# Side-chain substitutions in a minibinder against a *Stigmatella* CHRD domain-containing protein

The target is a CHRD domain-containing protein from *Stigmatella*, represented by this sequence: MKMNRFLLAAVPALALVACGGSSEFTASLTGAAVRPEPVTTNGSGNVTVKLDGNTLEVSGRFTQLASNVSAARLRGPADENTTAEPLCLLGAPQATSGTLTLGSGPGSCREFTPSDAQAADLENGRWYVTLESRTRENGEVRGQLRKKE

Its site is a face of β-strands rich in serine and threonine, bordered by a short helical stretch and by loops that include the charged C-terminal tail. A 69-residue minibinder lays two helices against this face.

Starting design: SQEEEDEEEEEMLEDYEYEIDHYGKKQTPAVRAGMYNFLQNYQQELKGQGNKKAMKMIKKLMKKLKALQ

The two are predicted to dock like this:
């Protein structure tokens, strides 16, 4: 076998060790990544999402948005060329720069437990972050979450 | 505390370095320009704040992004 021989052998180990209960994903937020039409802006940011078992932990920073960020959201599933529905709210910082702190309440990412399918989407780069601002209500900056290995 | 704040800054920059190293070439030039812009803005934000390691990391990352042109 080559069969794959031992391709099978290759499969097994991954699940046991790499899944020590958490995975980490990062996104760089830019206007050029917004879909269907890129946004020209000086705004930018970076977000890290950790999936620890069934719990999302989020941290991030943004700067120079053209107007106050009214919502920061996780969205999926979508690749970098398409858009998707919101999964949960990261926060409503009401500022043009600052840090992202997970809020509480209905629809918050603090209260969100991904399904197995949604977690697989995250693993495969199909979740993204948007920052929506007052002048760009559909999103001023965007970035795909990509796994940190 | 100052140490916790410095650690958070450095961790974010380590994540950013990972994105540049592993996904930077896969981005469009416009997206890479936005990434560079973020680092310039963050450098200004941290200027004079005392985290010399973070400032050095930012300079390194800006050079890496320019090299991907």
């Amino acid at each position: 076998m080559k069969m794959n021989r031992f391709l099978l052998a290759a499969v097994p180990a991954l699940a046991l060790v790499a899944c020590g209960g958490s995975s980490e994903f990062t996104a760089s937020l830019t206007g050029a990544a917004v879909r269907p039409e890129p946004v020209t802006t000086n705004g930018s940011g970076n977000v890290t999402v950790k999936l620890d078992g069934n719990t999302l932990e989020v941290s991030g920073r943004f700067t120079q948005l053209a107007s106050n960020v009214s919502a920061a959201r996780l969205r999926g599933p979508a690749d970098e060329n398409t858009t998707a529905e919101p999964l949960c709210l990261l926060g409503a910082p009401q500022a043009t720069s600052g840090t992202l702190t997970l809020g509480s309440g209905p629809g918050s990412c603090r209260e969100f437990t991904p399904s197995d399918a949604q977690a697989a989407d995250l693993e495969n780069g199909r979740w993204y972050v948007t920052l929506e601002s007052r002048t760009r209500e559909n999103g001023e900056v965007r970035g795909q979450l990509r796994k940190k290995e | 505390s100052q140490e916790e704040e410095d650690e958070e800054e450095e961790e974010m920059l380590e994540d950013y370095e990972y994105e540049i190293d592993h996904y930077g070439k896969k981005q469009t030039p416009a997206v890479r320009a936005g990434m560079y812009n973020f680092l310039q803005n963050y450098q200004q934000e941290l200027k004079g704040q005392g985290n010399k390691k973070a400032m050095k990391m930012i300079k390194k990352l800006m050079k890496k992004l320019k090299a991907l042109q």

All structures and outcomes come from a prediction model and its scoring of the interface, with nothing measured in the laboratory. Each design alters the running best, initially the starting design, and is compared with it.

## Contacts around the strand face

Changing binder tyrosine 23 to serine is predicted to impair binding. The tyrosine, in helix 1, rests against target Arg146. The variant cannot be placed confidently, but serine is probably too short to replace that contact.

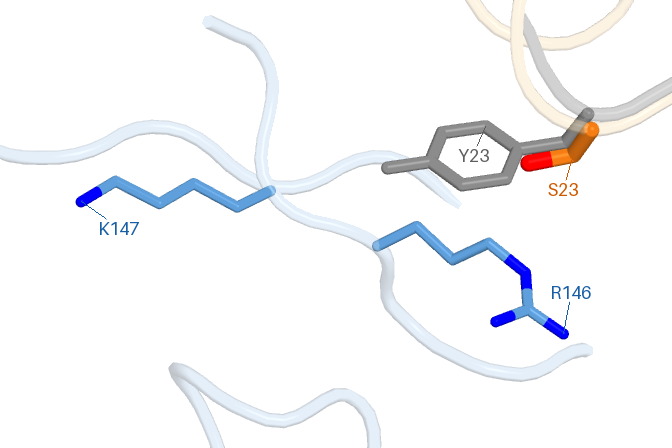
Tyrosine 23 (gray, the old side chain) to serine (orange, the new), with target Arg146 and Lys147 in blue. Only one of the repeated predictions is pictured each time, with dashes for its possible hydrogen bonds; some don't hold up in repeat predictions, and the text doesn't count them.

In helix 2, valine 31 to leucine is computed to be unfavorable. Valine meets the target's helical Ala32 and Ala33. Leucine's contacts are uncertain, though its extra length may fit poorly against these small residues.

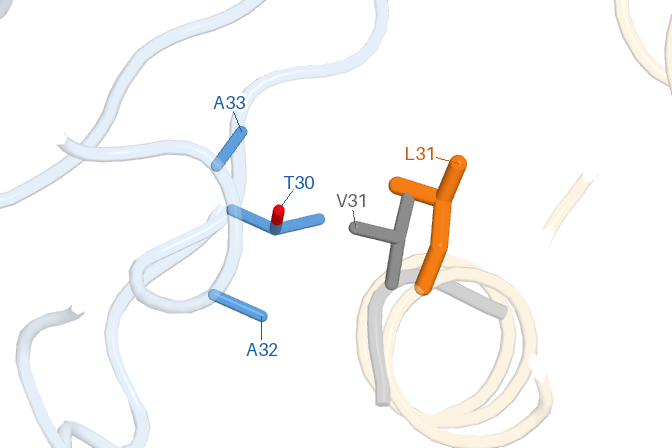
Valine 31 to leucine, overlaid on the earlier pose, with target Thr30, Ala32 and Ala33.

The design changing aspartate 15 to histidine is inferior by the score. From helix 1, the aspartate touches target Thr26, hydrogen-bonds to Thr48 and forms a salt bridge with Lys148, although it lies near the like-charged Glu24. No reliable arrangement emerges for histidine, whose ring may be too bulky here.

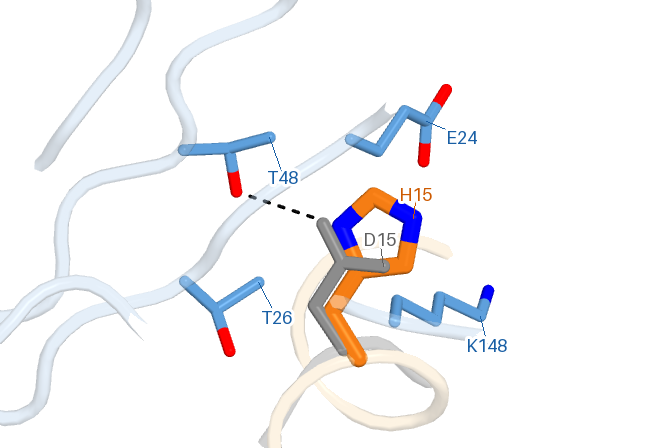
Aspartate 15 to histidine, with target Glu24, Thr26, Thr48 and Lys148.

Tyrosine 16 to threonine is predicted to impair binding. This helix 1 ring covers target Ser28 and Asn46, a span that threonine presumably cannot match, although the variant's geometry is unresolved.

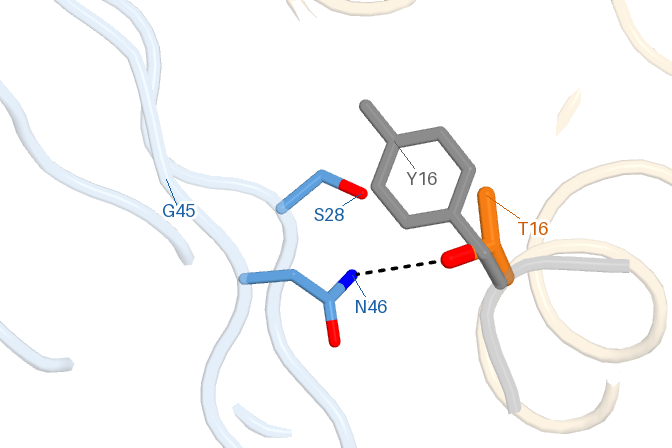
Tyrosine 16 to threonine, with target Ser28, Gly45 and Asn46.

Alanine 30 to valine, in helix 2, is computed to be unfavorable. Alanine only grazes target Ala32, and without a dependable model of the variant, the contacts do not explain the result.

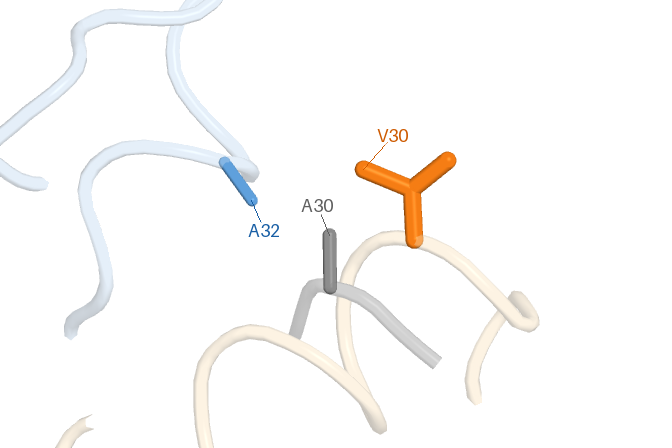
Alanine 30 to valine, beside target Ala32.

By the score, glutamate 45 to arginine gives an inferior design. The helix 2 glutamate forms a salt bridge with target Arg61. The new pose is uncertain, but reversing the charge would be expected to turn attraction into repulsion.

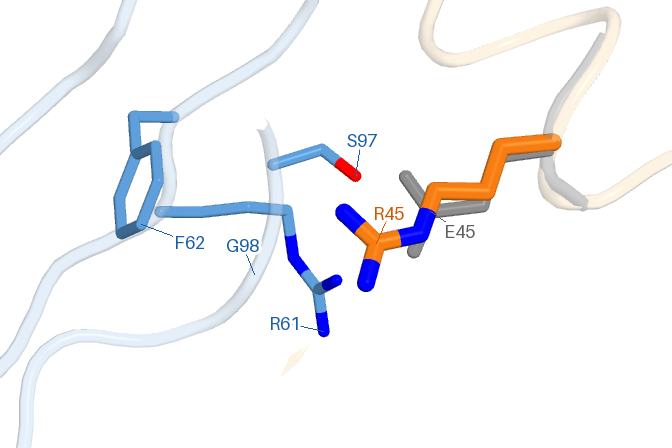
Glutamate 45 to arginine, overlaid on the earlier pose, with target Arg61, Phe62, Ser97 and Gly98.

Aspartate 15 to threonine is predicted to improve binding, and this design becomes the running best. Threonine still touches target Thr26, loses the bond to Thr48 and exchanges the Lys148 salt bridge for a hydrogen bond. A plausible benefit is relief of repulsion from target Glu24 without histidine's bulk.

Neighboring contacts also shift. Binder Glu19 gains a hydrogen bond to target Asn46 and loses one to the Ala27 backbone, while binder Met12 and Tyr16 lose contact with target Asn46 and Ser28, respectively.

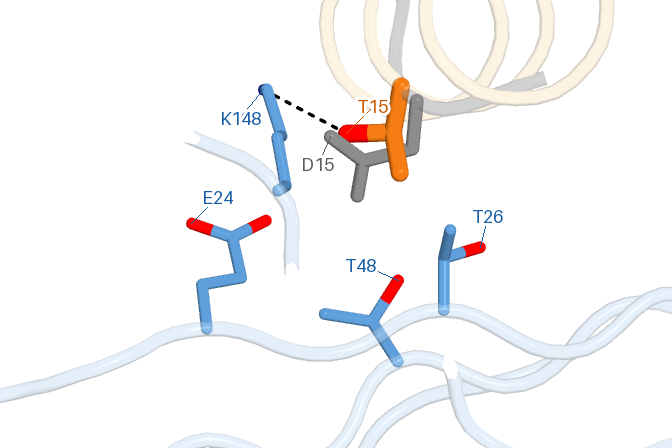
Aspartate 15 to threonine, with target Glu24, Thr26, Thr48 and Lys148.

## Packing and hydrogen bonds along the loops and strands

With Thr15 carried forward, tyrosine 23 to histidine is computed to be strongly unfavorable. In the running best, the tyrosine both lies against target Arg146 and hydrogen-bonds to the Lys147 backbone. Histidine has no trustworthy placement and may be too short to do both.

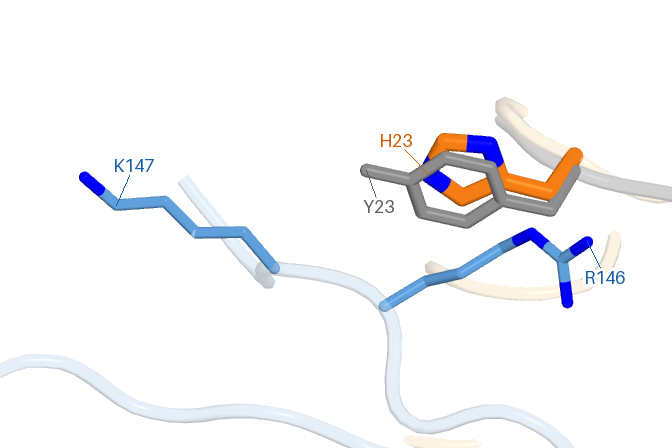
Tyrosine 23 to histidine, overlaid on the earlier pose, with target Arg146 and Lys147.

Tyrosine 42 to phenylalanine, in helix 2, is far inferior by the score. Tyrosine leans on target Arg61 and hydrogen-bonds to it. The variant's contacts are unresolved, but a rigid ring may suit this spot poorly without its hydroxyl.

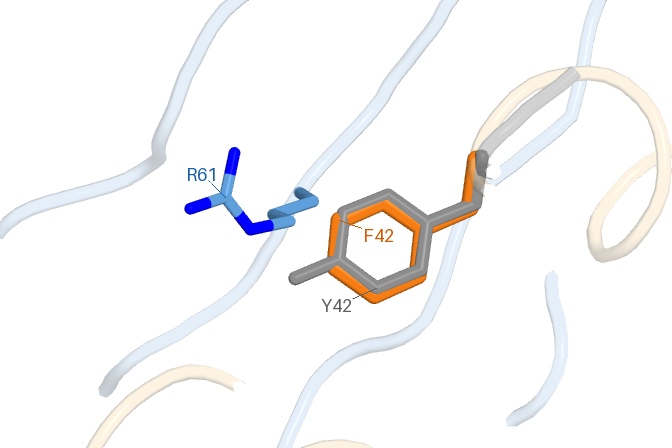
Tyrosine 42 to phenylalanine, overlaid on the earlier pose, with target Arg61.

Changing methionine 35 to leucine is predicted to impair binding greatly. Methionine extends from helix 2 to target Ser28. Leucine, whose position remains uncertain, is also hydrophobic, so reach or flexibility may be what matters.

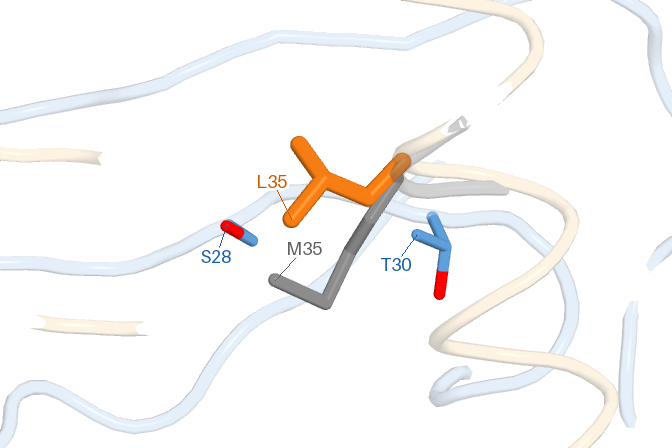
Methionine 35 to leucine, overlaid on the earlier pose, with target Ser28 and Thr30.

Tyrosine 42 to asparagine is computed to be highly unfavorable. The complex is not modelled reliably, but a small polar amide probably offers target Arg61 much less packing surface than the ring does.

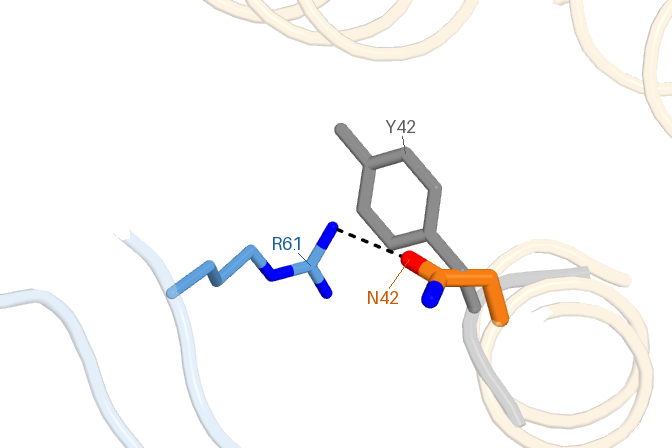
Tyrosine 42 to asparagine, beside target Arg61.

The design changing tyrosine 23 to glutamine is inferior by the score. Its contacts cannot be assigned, although the loss is milder than with histidine. A flexible amide might partly imitate the tyrosine's interactions with target Arg146 and Lys147.

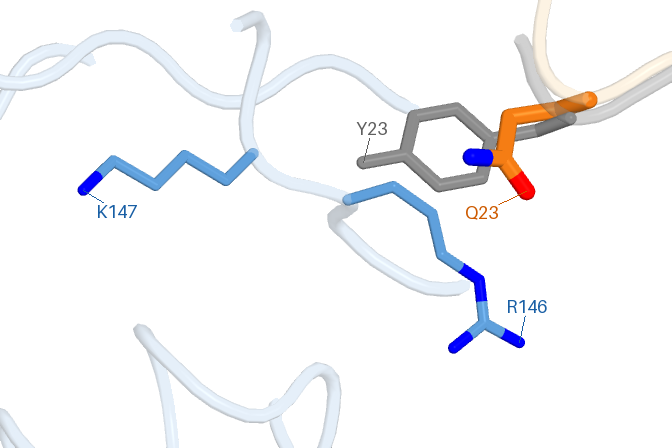
Tyrosine 23 to glutamine, with target Arg146 and Lys147.

In helix 1, tyrosine 18 to valine is predicted to impair binding severely. The tyrosine lies along target Lys148 and Glu149 and hydrogen-bonds to the latter's backbone. Valine has no settled pose, and its small size and lack of a hydroxyl probably both count against it.

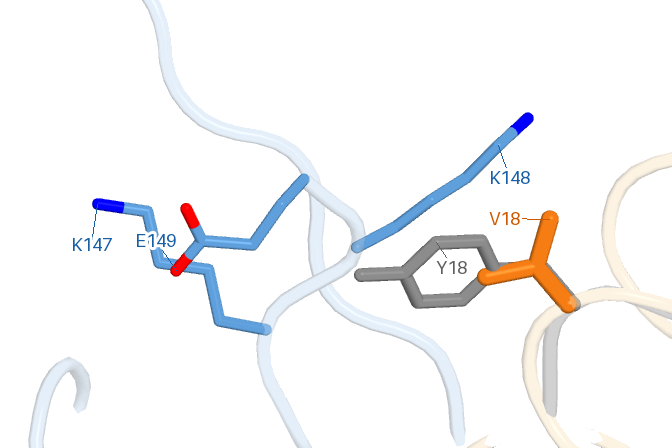
Tyrosine 18 to valine, overlaid on the earlier pose, with target Lys147, Lys148 and Glu149.

Phenylalanine 38 to threonine gives a far inferior design by the score. This helix 2 ring covers target Ser44, Gly45, Asn46 and Arg61. Glycine leaves room on a strand's surface that a ring can fill; threonine probably cannot, though its placement is uncertain.

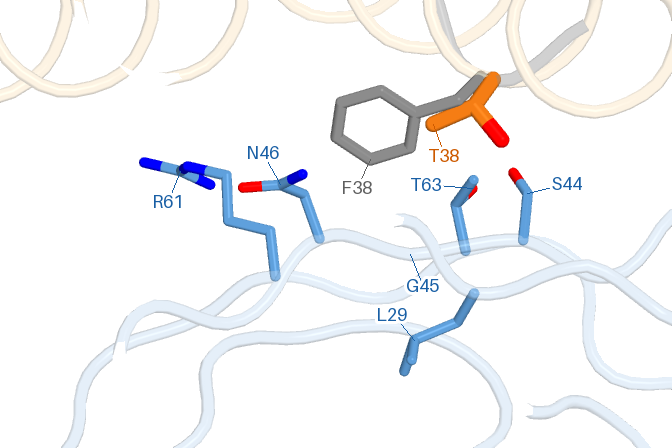
Phenylalanine 38 to threonine, overlaid on the earlier pose, with target Leu29, Ser44, Gly45, Asn46, Arg61 and Thr63.

Asparagine 37 to serine is computed to be strongly unfavorable. The asparagine reaches from helix 2 to hydrogen-bond with the loop backbone at target Asn42. Serine may fall short of it, but the model is too unsure to show this.

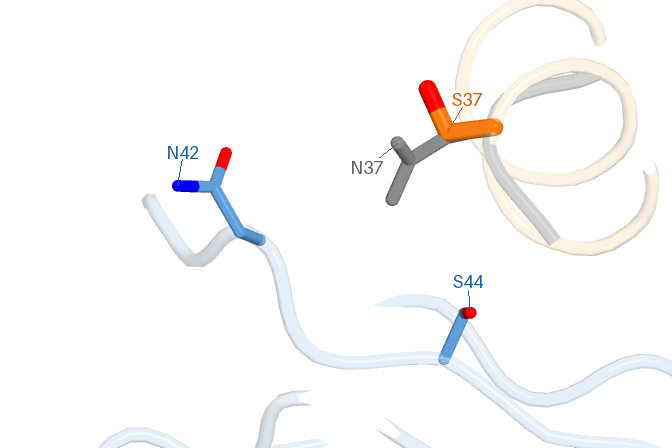
Asparagine 37 to serine, overlaid on the earlier pose, with target Asn42 and Ser44.

Tyrosine 42 to leucine is superior by the score and joins Thr15 in the running best. Leucine stays against target Arg61 without a hydrogen bond, so that bond is dispensable. Its compact nonpolar shape may fit the arginine's aliphatic stem better than either phenylalanine's ring or asparagine's amide.

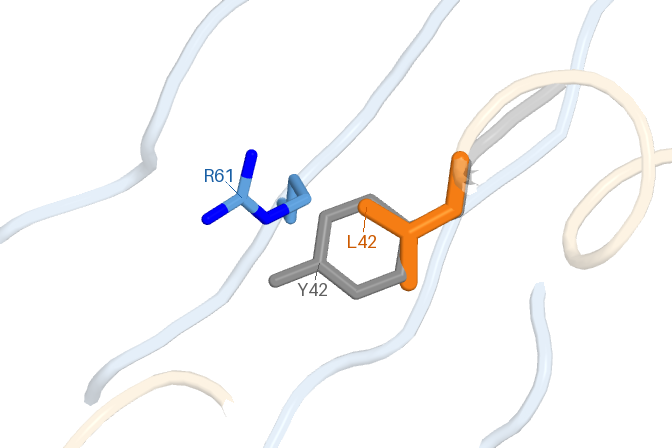
Tyrosine 42 to leucine, beside target Arg61.

## The periphery of the interface

Glutamate 11 to tryptophan is predicted to impair binding greatly. The helix 1 glutamate only brushes target Lys50, and the variant has no reliable pose. Added bulk or lost charge could matter, but so marginal a contact does not explain the size of the effect.

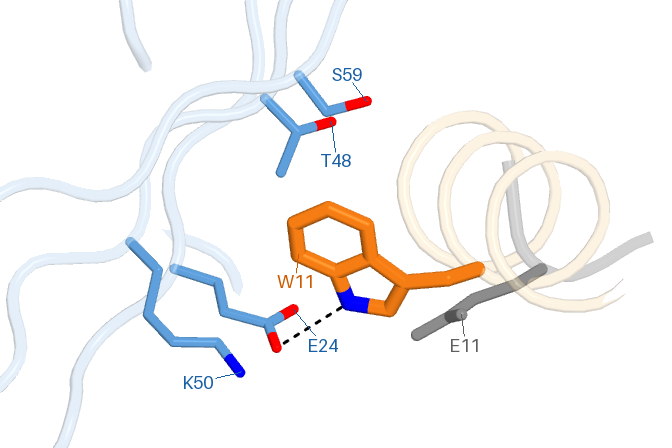
Glutamate 11 to tryptophan, with target Glu24, Thr48, Lys50 and Ser59.

Glutamine 69 to asparagine is computed to be strongly favorable and is carried forward. Neither side chain, at the binder's C-terminus, makes a persistent contact with the target. The contacts therefore leave this gain unexplained.

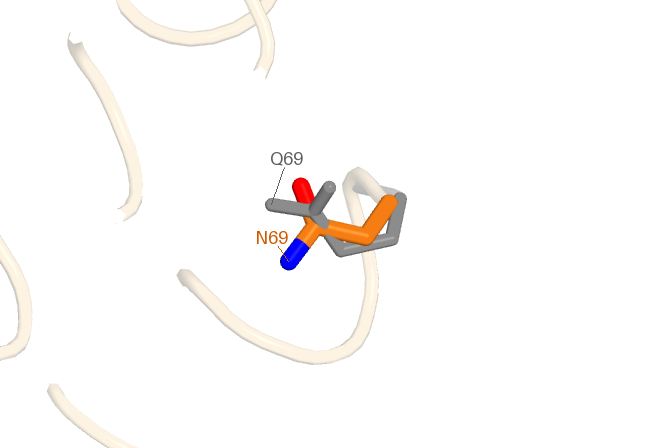
Glutamine 69 to asparagine, with no target residue near enough to draw.

## The interface as a whole

The best design combines aspartate 15 to threonine, tyrosine 42 to leucine and glutamine 69 to asparagine. It is far superior to the start by the score, and its interface is predicted with confidence.

Final design: SQEEEDEEEEEMLETYEYEIDHYGKKQTPAVRAGMYNFLQNLQQELKGQGNKKAMKMIKKLMKKLKALN

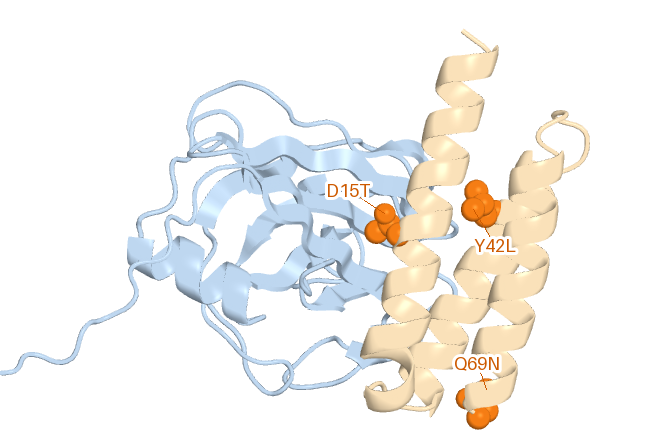
The final complex, with the target pale blue, the binder pale orange and side chains that differ from the start as orange spheres.

On binder helix 1, the predictions favor a small, neutral hydrogen-bonding residue, threonine, at position 15 near target Glu24 and Lys148. They favor tyrosine at 16 over target Asn46, and at 18 and 23, where it both packs against the target's tail and bonds to its backbone. Binder Glu19 hydrogen-bonds to target Thr26, Ser28 and Asn46, though no alternative is tested.

On helix 2, they favor compact Val31 against target Ala32, flexible Met35 against Ser28, the Asn37 amide at the Asn42 backbone and aromatic Phe38 over Gly45. Target Arg61 is best served by aliphatic Leu42 and acidic Glu45, while binder Asn41, also untested, meets target Thr63 and Gln64. Asparagine is preferred at binder position 69 for no evident structural reason.

The predictions argue against shortening the binder side chains at 16, 18, 23, 35, 37 and 38, adding bulk at 11, 15, 30 and 31, placing phenylalanine or asparagine at 42, or setting a positive charge at 45 opposite target Arg61.